The target was peptidyl-prolyl cis-trans isomerase C, modelled with this sequence: MAKTAAALHILVKEEKLALDLLEQIKNGADFGKLAKKHSICPSGKRGGDLGEFRQGQMVPAFDKVVFSCPVLEPTGPLHTQFGYHIIKVLYRN

The starting binder was a 115-residue nanobody (VHH): QLQLVESGGGLVQAGGSMRLSCAASRNIANDLVGWHRQAPGKQRELVAKIWYGTITYADSVKGRFTISRDNTKNTVYLQMNSLKVEDTAVYYCAAIDEDGLKEYWGQGTQVTVSS

The site comprised target residues in strands (His9, Leu11, Leu50, His85), helices (Pro42, Ser43, Arg46, Pro60, Phe62) and loops (Lys13, Cys41, Gln57, Met58, Val59, Gln81, Phe82). All structures and effects on binding came from computational predictions of the interface, and none was measured. Each step made a substitution in the incumbent, the best binder up to that point. Numbering is sequential along each chain and follows no antibody scheme.

## Step 1: Leu32

Where valine was put in place of Leu32 in CDR1, predicted affinity slipped. Neither the starting binder nor the variant could be placed reliably on the target, so contacts offered no explanation. The starting binder remained the incumbent.

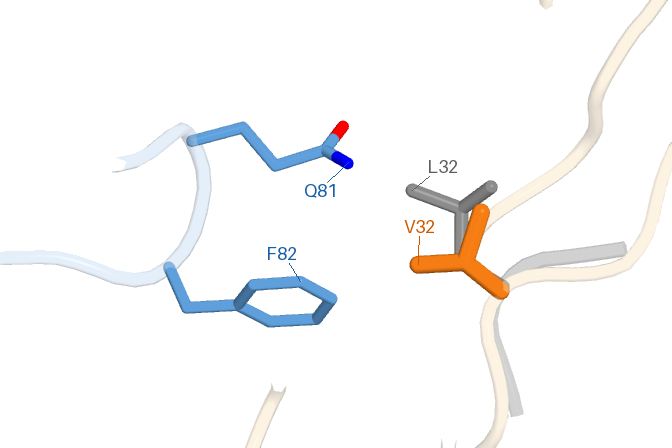
Valine (orange) in place of binder Leu32 (gray), with target Gln81 and Phe82 in blue. Each close-up shows one of several predicted models, with close polar atoms joined by dashes; the text counts only contacts that most of the models share.

## Step 2: Leu101

Here valine in place of Leu101 in CDR3 raised predicted binding. The previously uncertain complex took on a defined arrangement: binder Val101 packed against target His9, Met58 and Phe62, and its backbone hydrogen-bonded to that of target Val59. The shorter side chain probably fitted this largely hydrophobic pocket better, letting the backbones meet. Val101 was carried forward.

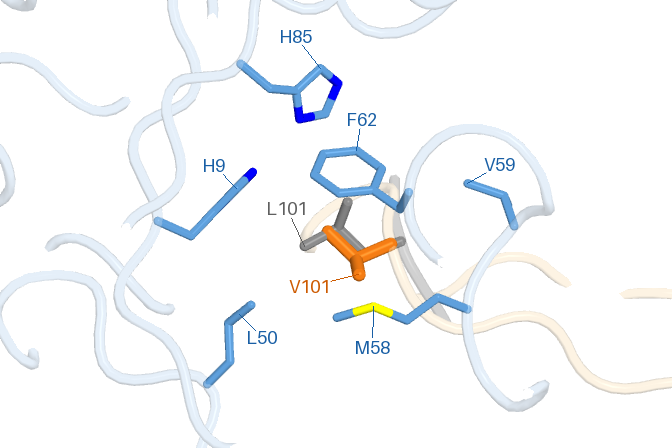
Valine in place of binder Leu101, with target His9, Met58, Val59 and Phe62.

## Step 3: Trp51

With leucine in place of Trp51 in CDR2, the modelled interaction lost strength against the incumbent. The tryptophan had rested on target Phe82, whereas the variant had no dependable binding mode. A flat aromatic ring may suit that phenylalanine better than a branched aliphatic group does. Trp51 was retained.

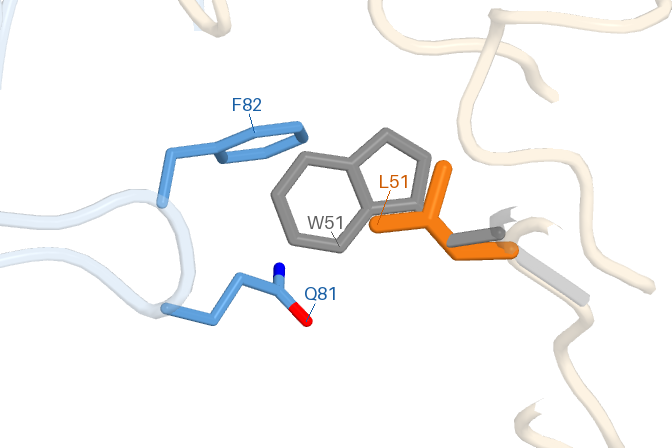
Leucine in place of binder Trp51, beside target Gln81 and Phe82.

## Step 4: Val101

The result for tyrosine in place of Val101 was far poorer predicted binding. Valine had sat against target His9, Met58 and Phe62, but with tyrosine the binder's position became uncertain. The phenol ring was presumably too large for a pocket in which even leucine had fared worse. Val101 stayed.

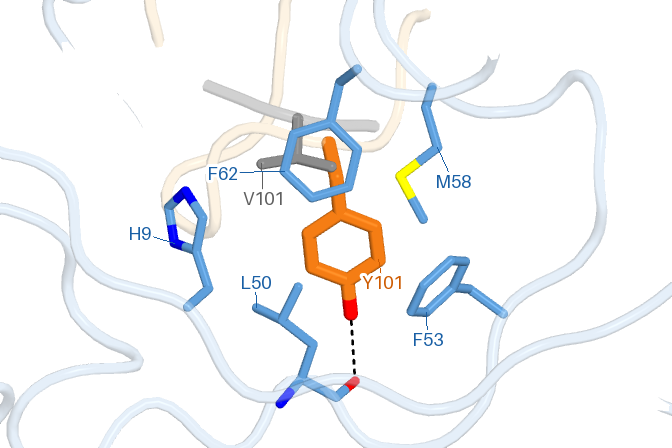
Tyrosine in place of binder Val101, with target His9, Leu50, Phe53, Met58 and Phe62.

## Step 5: Leu32

With serine in place of Leu32, the binder's predicted grip on the target loosened. In the incumbent, this leucine lay against target Gln81 and Phe82; the variant gave no trustworthy complex. A small, polar serine would be expected to cover that surface poorly. The substitution was dropped.

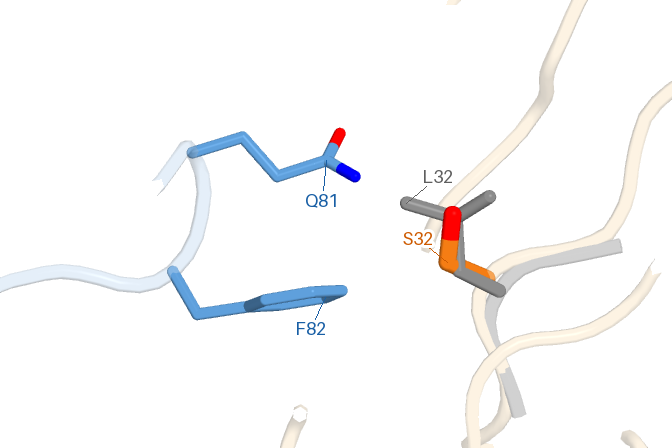
Serine in place of binder Leu32, near target Gln81 and Phe82.

## Step 6: Leu32

Where valine stood in place of Leu32, now in a binder carrying Val101, computed affinity slipped again. Leucine's packing against target Gln81 and Phe82 gave way to an uncertain arrangement. As both valine and serine fell short, the position seemed to need leucine's reach, with hydrophobicity alone insufficient. Leu32 was kept.

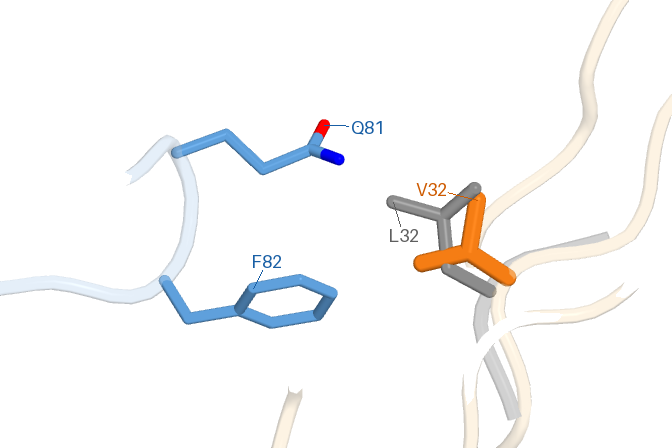
Valine in place of binder Leu32, near target Gln81 and Phe82.

## Step 7: Lys102

Here arginine in place of Lys102 in CDR3 raised modelled binding. Lysine had leaned on target Phe53; arginine instead hydrogen-bonded to the backbone of target Leu50 and packed against target Met58. Both are positively charged, so the gain plausibly came from the longer reach and additional hydrogen-bond donors of arginine. This variant became the incumbent.

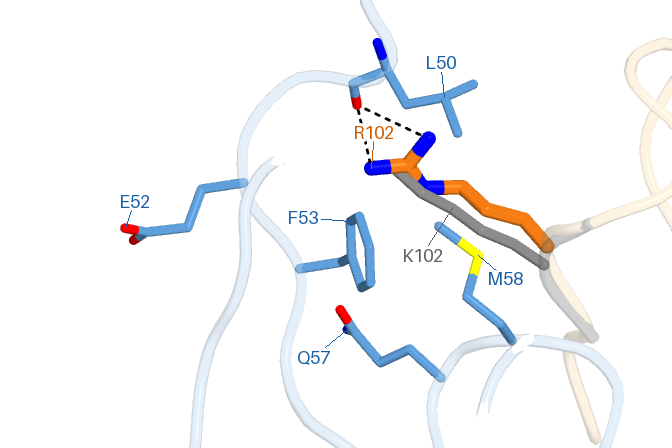
Arginine in place of binder Lys102, with target Leu50, Phe53 and Met58.

## Step 8: Asp99

With tyrosine in place of Asp99 in CDR3, the predicted interaction lost much strength against the incumbent. Aspartate had contacted target Cys41 and Leu50 and hydrogen-bonded to both the backbone and side chain of target Ser43. The variant could not be positioned with confidence, probably because a bulky ring could not reproduce the compact carboxylate's bonds. Asp99 was retained.

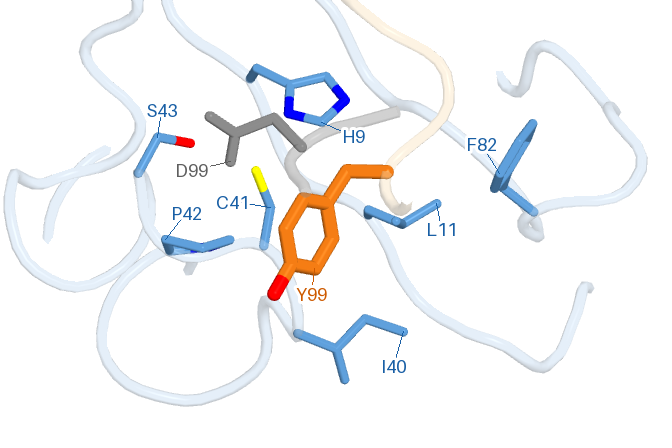
Tyrosine in place of binder Asp99, with target Cys41, Pro42 and Ser43.

## Step 9: Glu103

The result for alanine in place of Glu103 in CDR3 was essentially unchanged predicted binding. The main-chain hydrogen bond with target Gln57 survived, while packing against target Val59 was lost. The glutamate side chain therefore appeared to offer little net benefit. The incumbent kept Glu103.

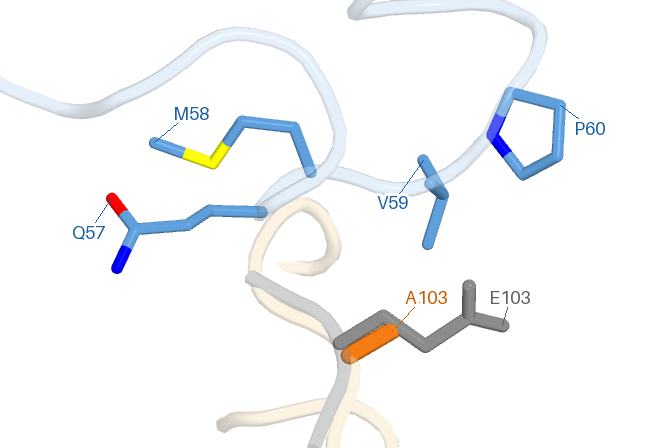
Alanine in place of binder Glu103, alongside target Gln57, Met58, Val59 and Pro60.

## Step 10: Asp99

With glycine in place of Asp99, the computed grip loosened sharply. The incumbent had been hydrogen-bonded to target Ser43 through this residue, whereas the variant lacked a convincing placement. Since removing the side chain was also very costly, bulk alone seemed unlikely to explain the tyrosine result; the carboxylate itself probably mattered. Asp99 stayed.

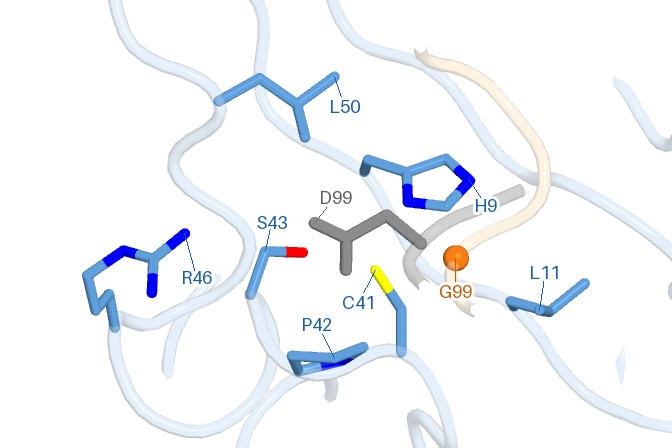
Glycine in place of binder Asp99, with target Cys41, Ser43, Arg46 and Leu50.

## Step 11: Glu98

Where glycine was put in place of Glu98 in CDR3, predicted affinity fell. Glutamate had packed against target Pro42, while glycine only grazed target Cys41 and Pro42. Elsewhere, binder Arg102 gained a hydrogen bond to the backbone of target Glu52 and contact with target Phe53, and binder Leu32 lost contact with target Gln81. Reduced packing and a more flexible loop may have outweighed the gains. Glu98 was kept.

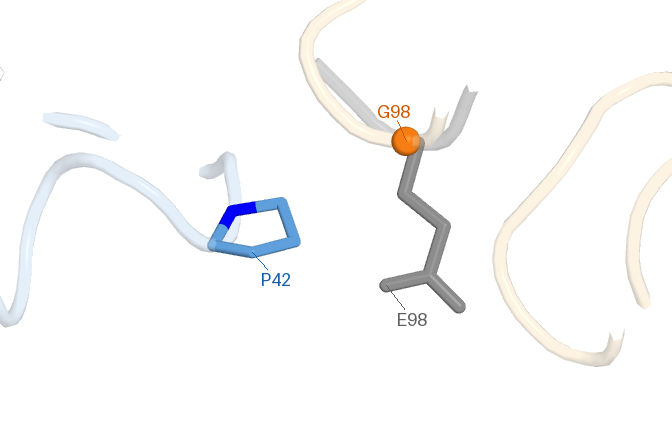
Glycine in place of binder Glu98, next to target Pro42.

## Step 12: Glu103

Here threonine in place of Glu103 kept predicted binding about steady. It preserved the main-chain bond with target Gln57 and the contact with target Val59, and added a hydrogen bond to the Gln57 backbone. That bond may merely have replaced one to water. The substitution was not carried forward.

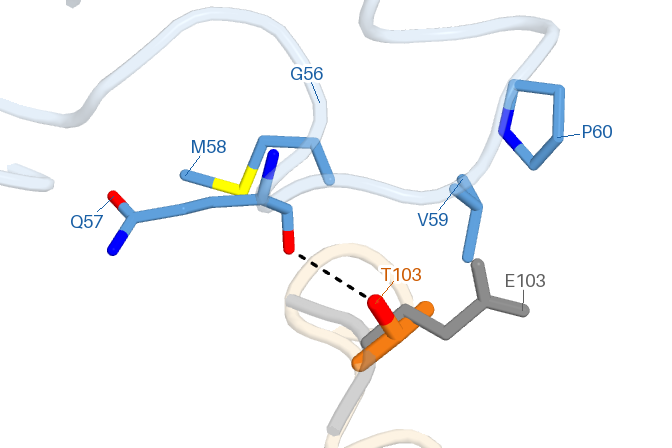
Threonine in place of binder Glu103, with target Gly56, Gln57 and Val59.

## Step 13: Glu103

With leucine in place of Glu103, the modelled interaction gained strength over the incumbent. Both residues made the backbone bond with target Gln57 and lay against target Val59, so the contacts alone did not explain the gain. An uncharged, hydrophobic side chain may simply be a better neighbour for that valine. Leu103 was carried forward.

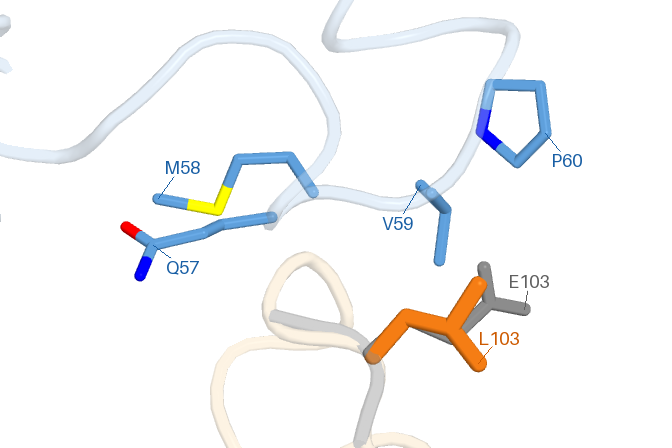
Leucine in place of binder Glu103, alongside target Gln57, Met58, Val59 and Pro60.

## Step 14: Gly100

The result for histidine in place of Gly100 in CDR3 was poorer predicted binding. Glycine had only brushed target Val59, Phe82 and His85. Histidine packed against target Leu11 and Phe82, but binder Asp99 lost its contact with target Cys41, suggesting that the ring was accommodated at its neighbour's expense. Gly100 was retained.

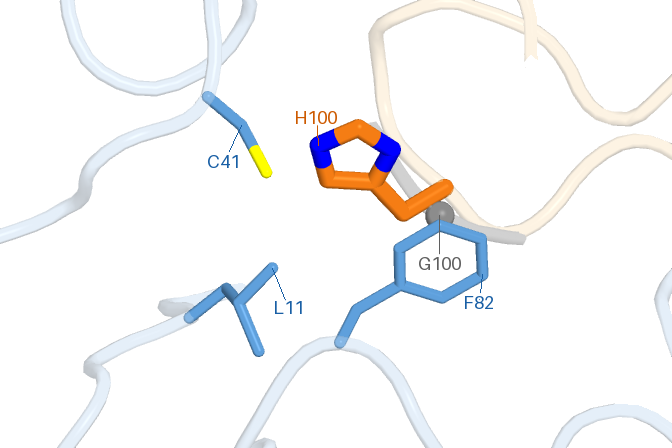
Histidine in place of binder Gly100, with target Leu11, Cys41 and Phe82.

## Step 15: Val101

With isoleucine in place of Val101, the predicted grip loosened. In the current incumbent, valine touched target Leu50 as well as His9, Met58 and Phe62. Isoleucine kept all these partners and the backbone bond with target Val59, leaving no lost contact to explain the result. Its extra carbon may have crowded the pocket, consistent with leucine and tyrosine. Val101 stayed.

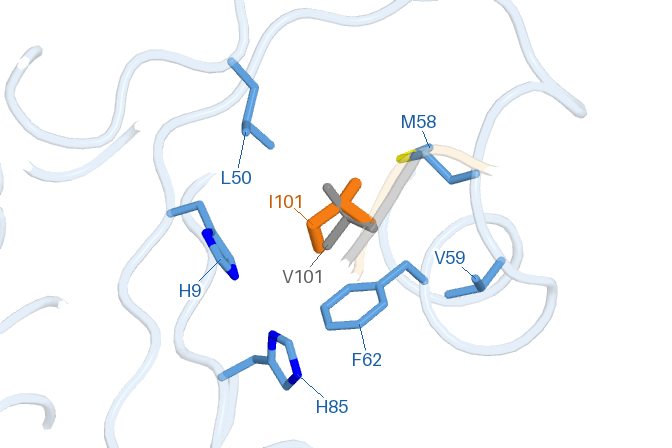
Isoleucine in place of binder Val101, among target His9, Leu50, Met58 and Phe62.

## Step 16: Leu103

Where valine stood in place of Leu103, computed affinity slipped. The backbone bond with target Gln57 and packing against target Val59 persisted, and a contact with target Met58 appeared, so the contacts gave no clear cause. Leucine's longer side chain may have covered Val59 more effectively. Leu103 was kept.

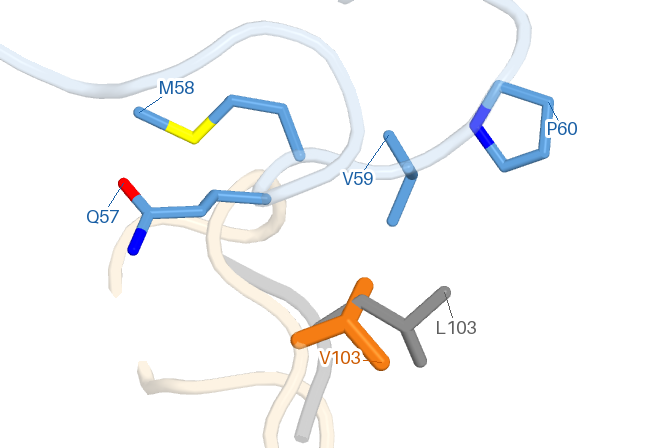
Valine in place of binder Leu103, with target Gln57, Met58 and Val59.

## Step 17: Val101

Here threonine in place of Val101 lowered predicted binding. It kept the contacts with target His9 and Phe62 and the backbone bond with target Val59, but no longer packed against target Leu50 or Met58. Binder Arg102 gained a hydrogen bond to the backbone of target Glu52. Threonine resembles valine in shape, so its hydroxyl was probably ill suited to the nonpolar pocket. The incumbent was unchanged.

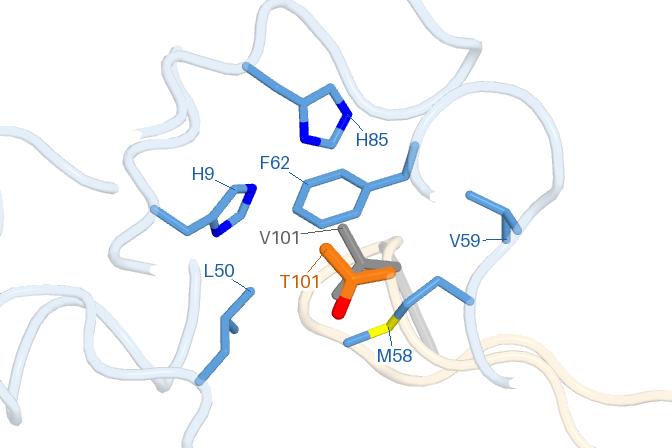
Threonine in place of binder Val101, among target His9, Leu50, Met58 and Phe62.

## Step 18: Gly100

With isoleucine in place of Gly100, the modelled interaction was far weaker than the incumbent's. Glycine had made only glancing contact with target Val59, Phe82 and His85, yet the variant had no reliable placement. Together with histidine, this suggested either little room for a side chain or a loop conformation that depended on glycine. Gly100 stayed.

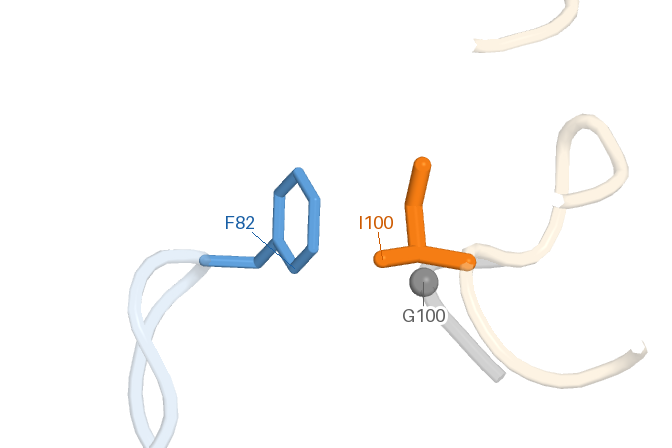
Isoleucine in place of binder Gly100, next to target Phe82.

## Step 19: Trp51

The result for histidine in place of Trp51 was largely unaffected predicted binding. Histidine rested on target Phe82 as tryptophan had. Given the loss with leucine, a flat aromatic ring seemed to matter more here than size. The incumbent kept Trp51.

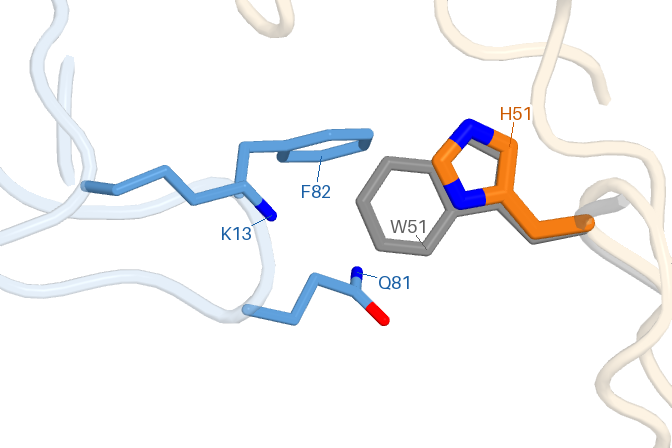
Histidine in place of binder Trp51, with target Lys13, Gln81 and Phe82.

## Final design and target preferences

The best design overall carried Val101, Arg102 and Leu103: QLQLVESGGGLVQAGGSMRLSCAASRNIANDLVGWHRQAPGKQRELVAKIWYGTITYADSVKGRFTISRDNTKNTVYLQMNSLKVEDTAVYYCAAIDEDGVRLYWGQGTQVTVSS

It was predicted to bind far better than the starting nanobody, although its interface was modelled with only moderate confidence.

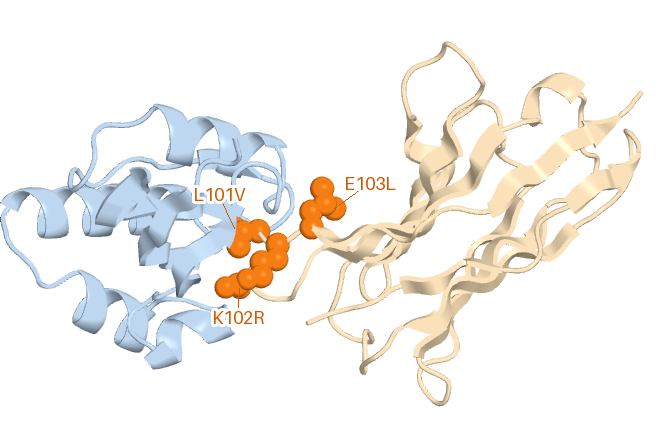
The final complex, with the target in pale blue, the binder in pale orange and the side chains that differ from the start as orange spheres.

The predictions favored an interface carried mainly by CDR3. Binder position 99 was best served by aspartate, hydrogen-bonded to target Ser43, and position 100 by glycine. Position 101 called for a small, nonpolar valine in the pocket formed by target His9, Leu50, Met58 and Phe62, with its backbone bonded to target Val59. Arginine at 102 reached the backbone of target Leu50, and glutamate at 98 covered target Pro42. Position 103 kept its backbone bond to target Gln57 with every residue tried, but leucine ranked highest.

Outside CDR3, the predictions favored leucine at binder position 32 and an aromatic ring at 51, both against target Phe82. Binder Lys49 hydrogen-bonded to target Gln81, and binder Ile96 in CDR3 contacted target Val59 and Phe82, but neither was varied. The changes to avoid, on these predictions, were losing the carboxylate at 99, adding a large side chain at 100, making 101 larger or polar, shortening 32, reducing 98 to glycine and exchanging the ring at 51 for leucine.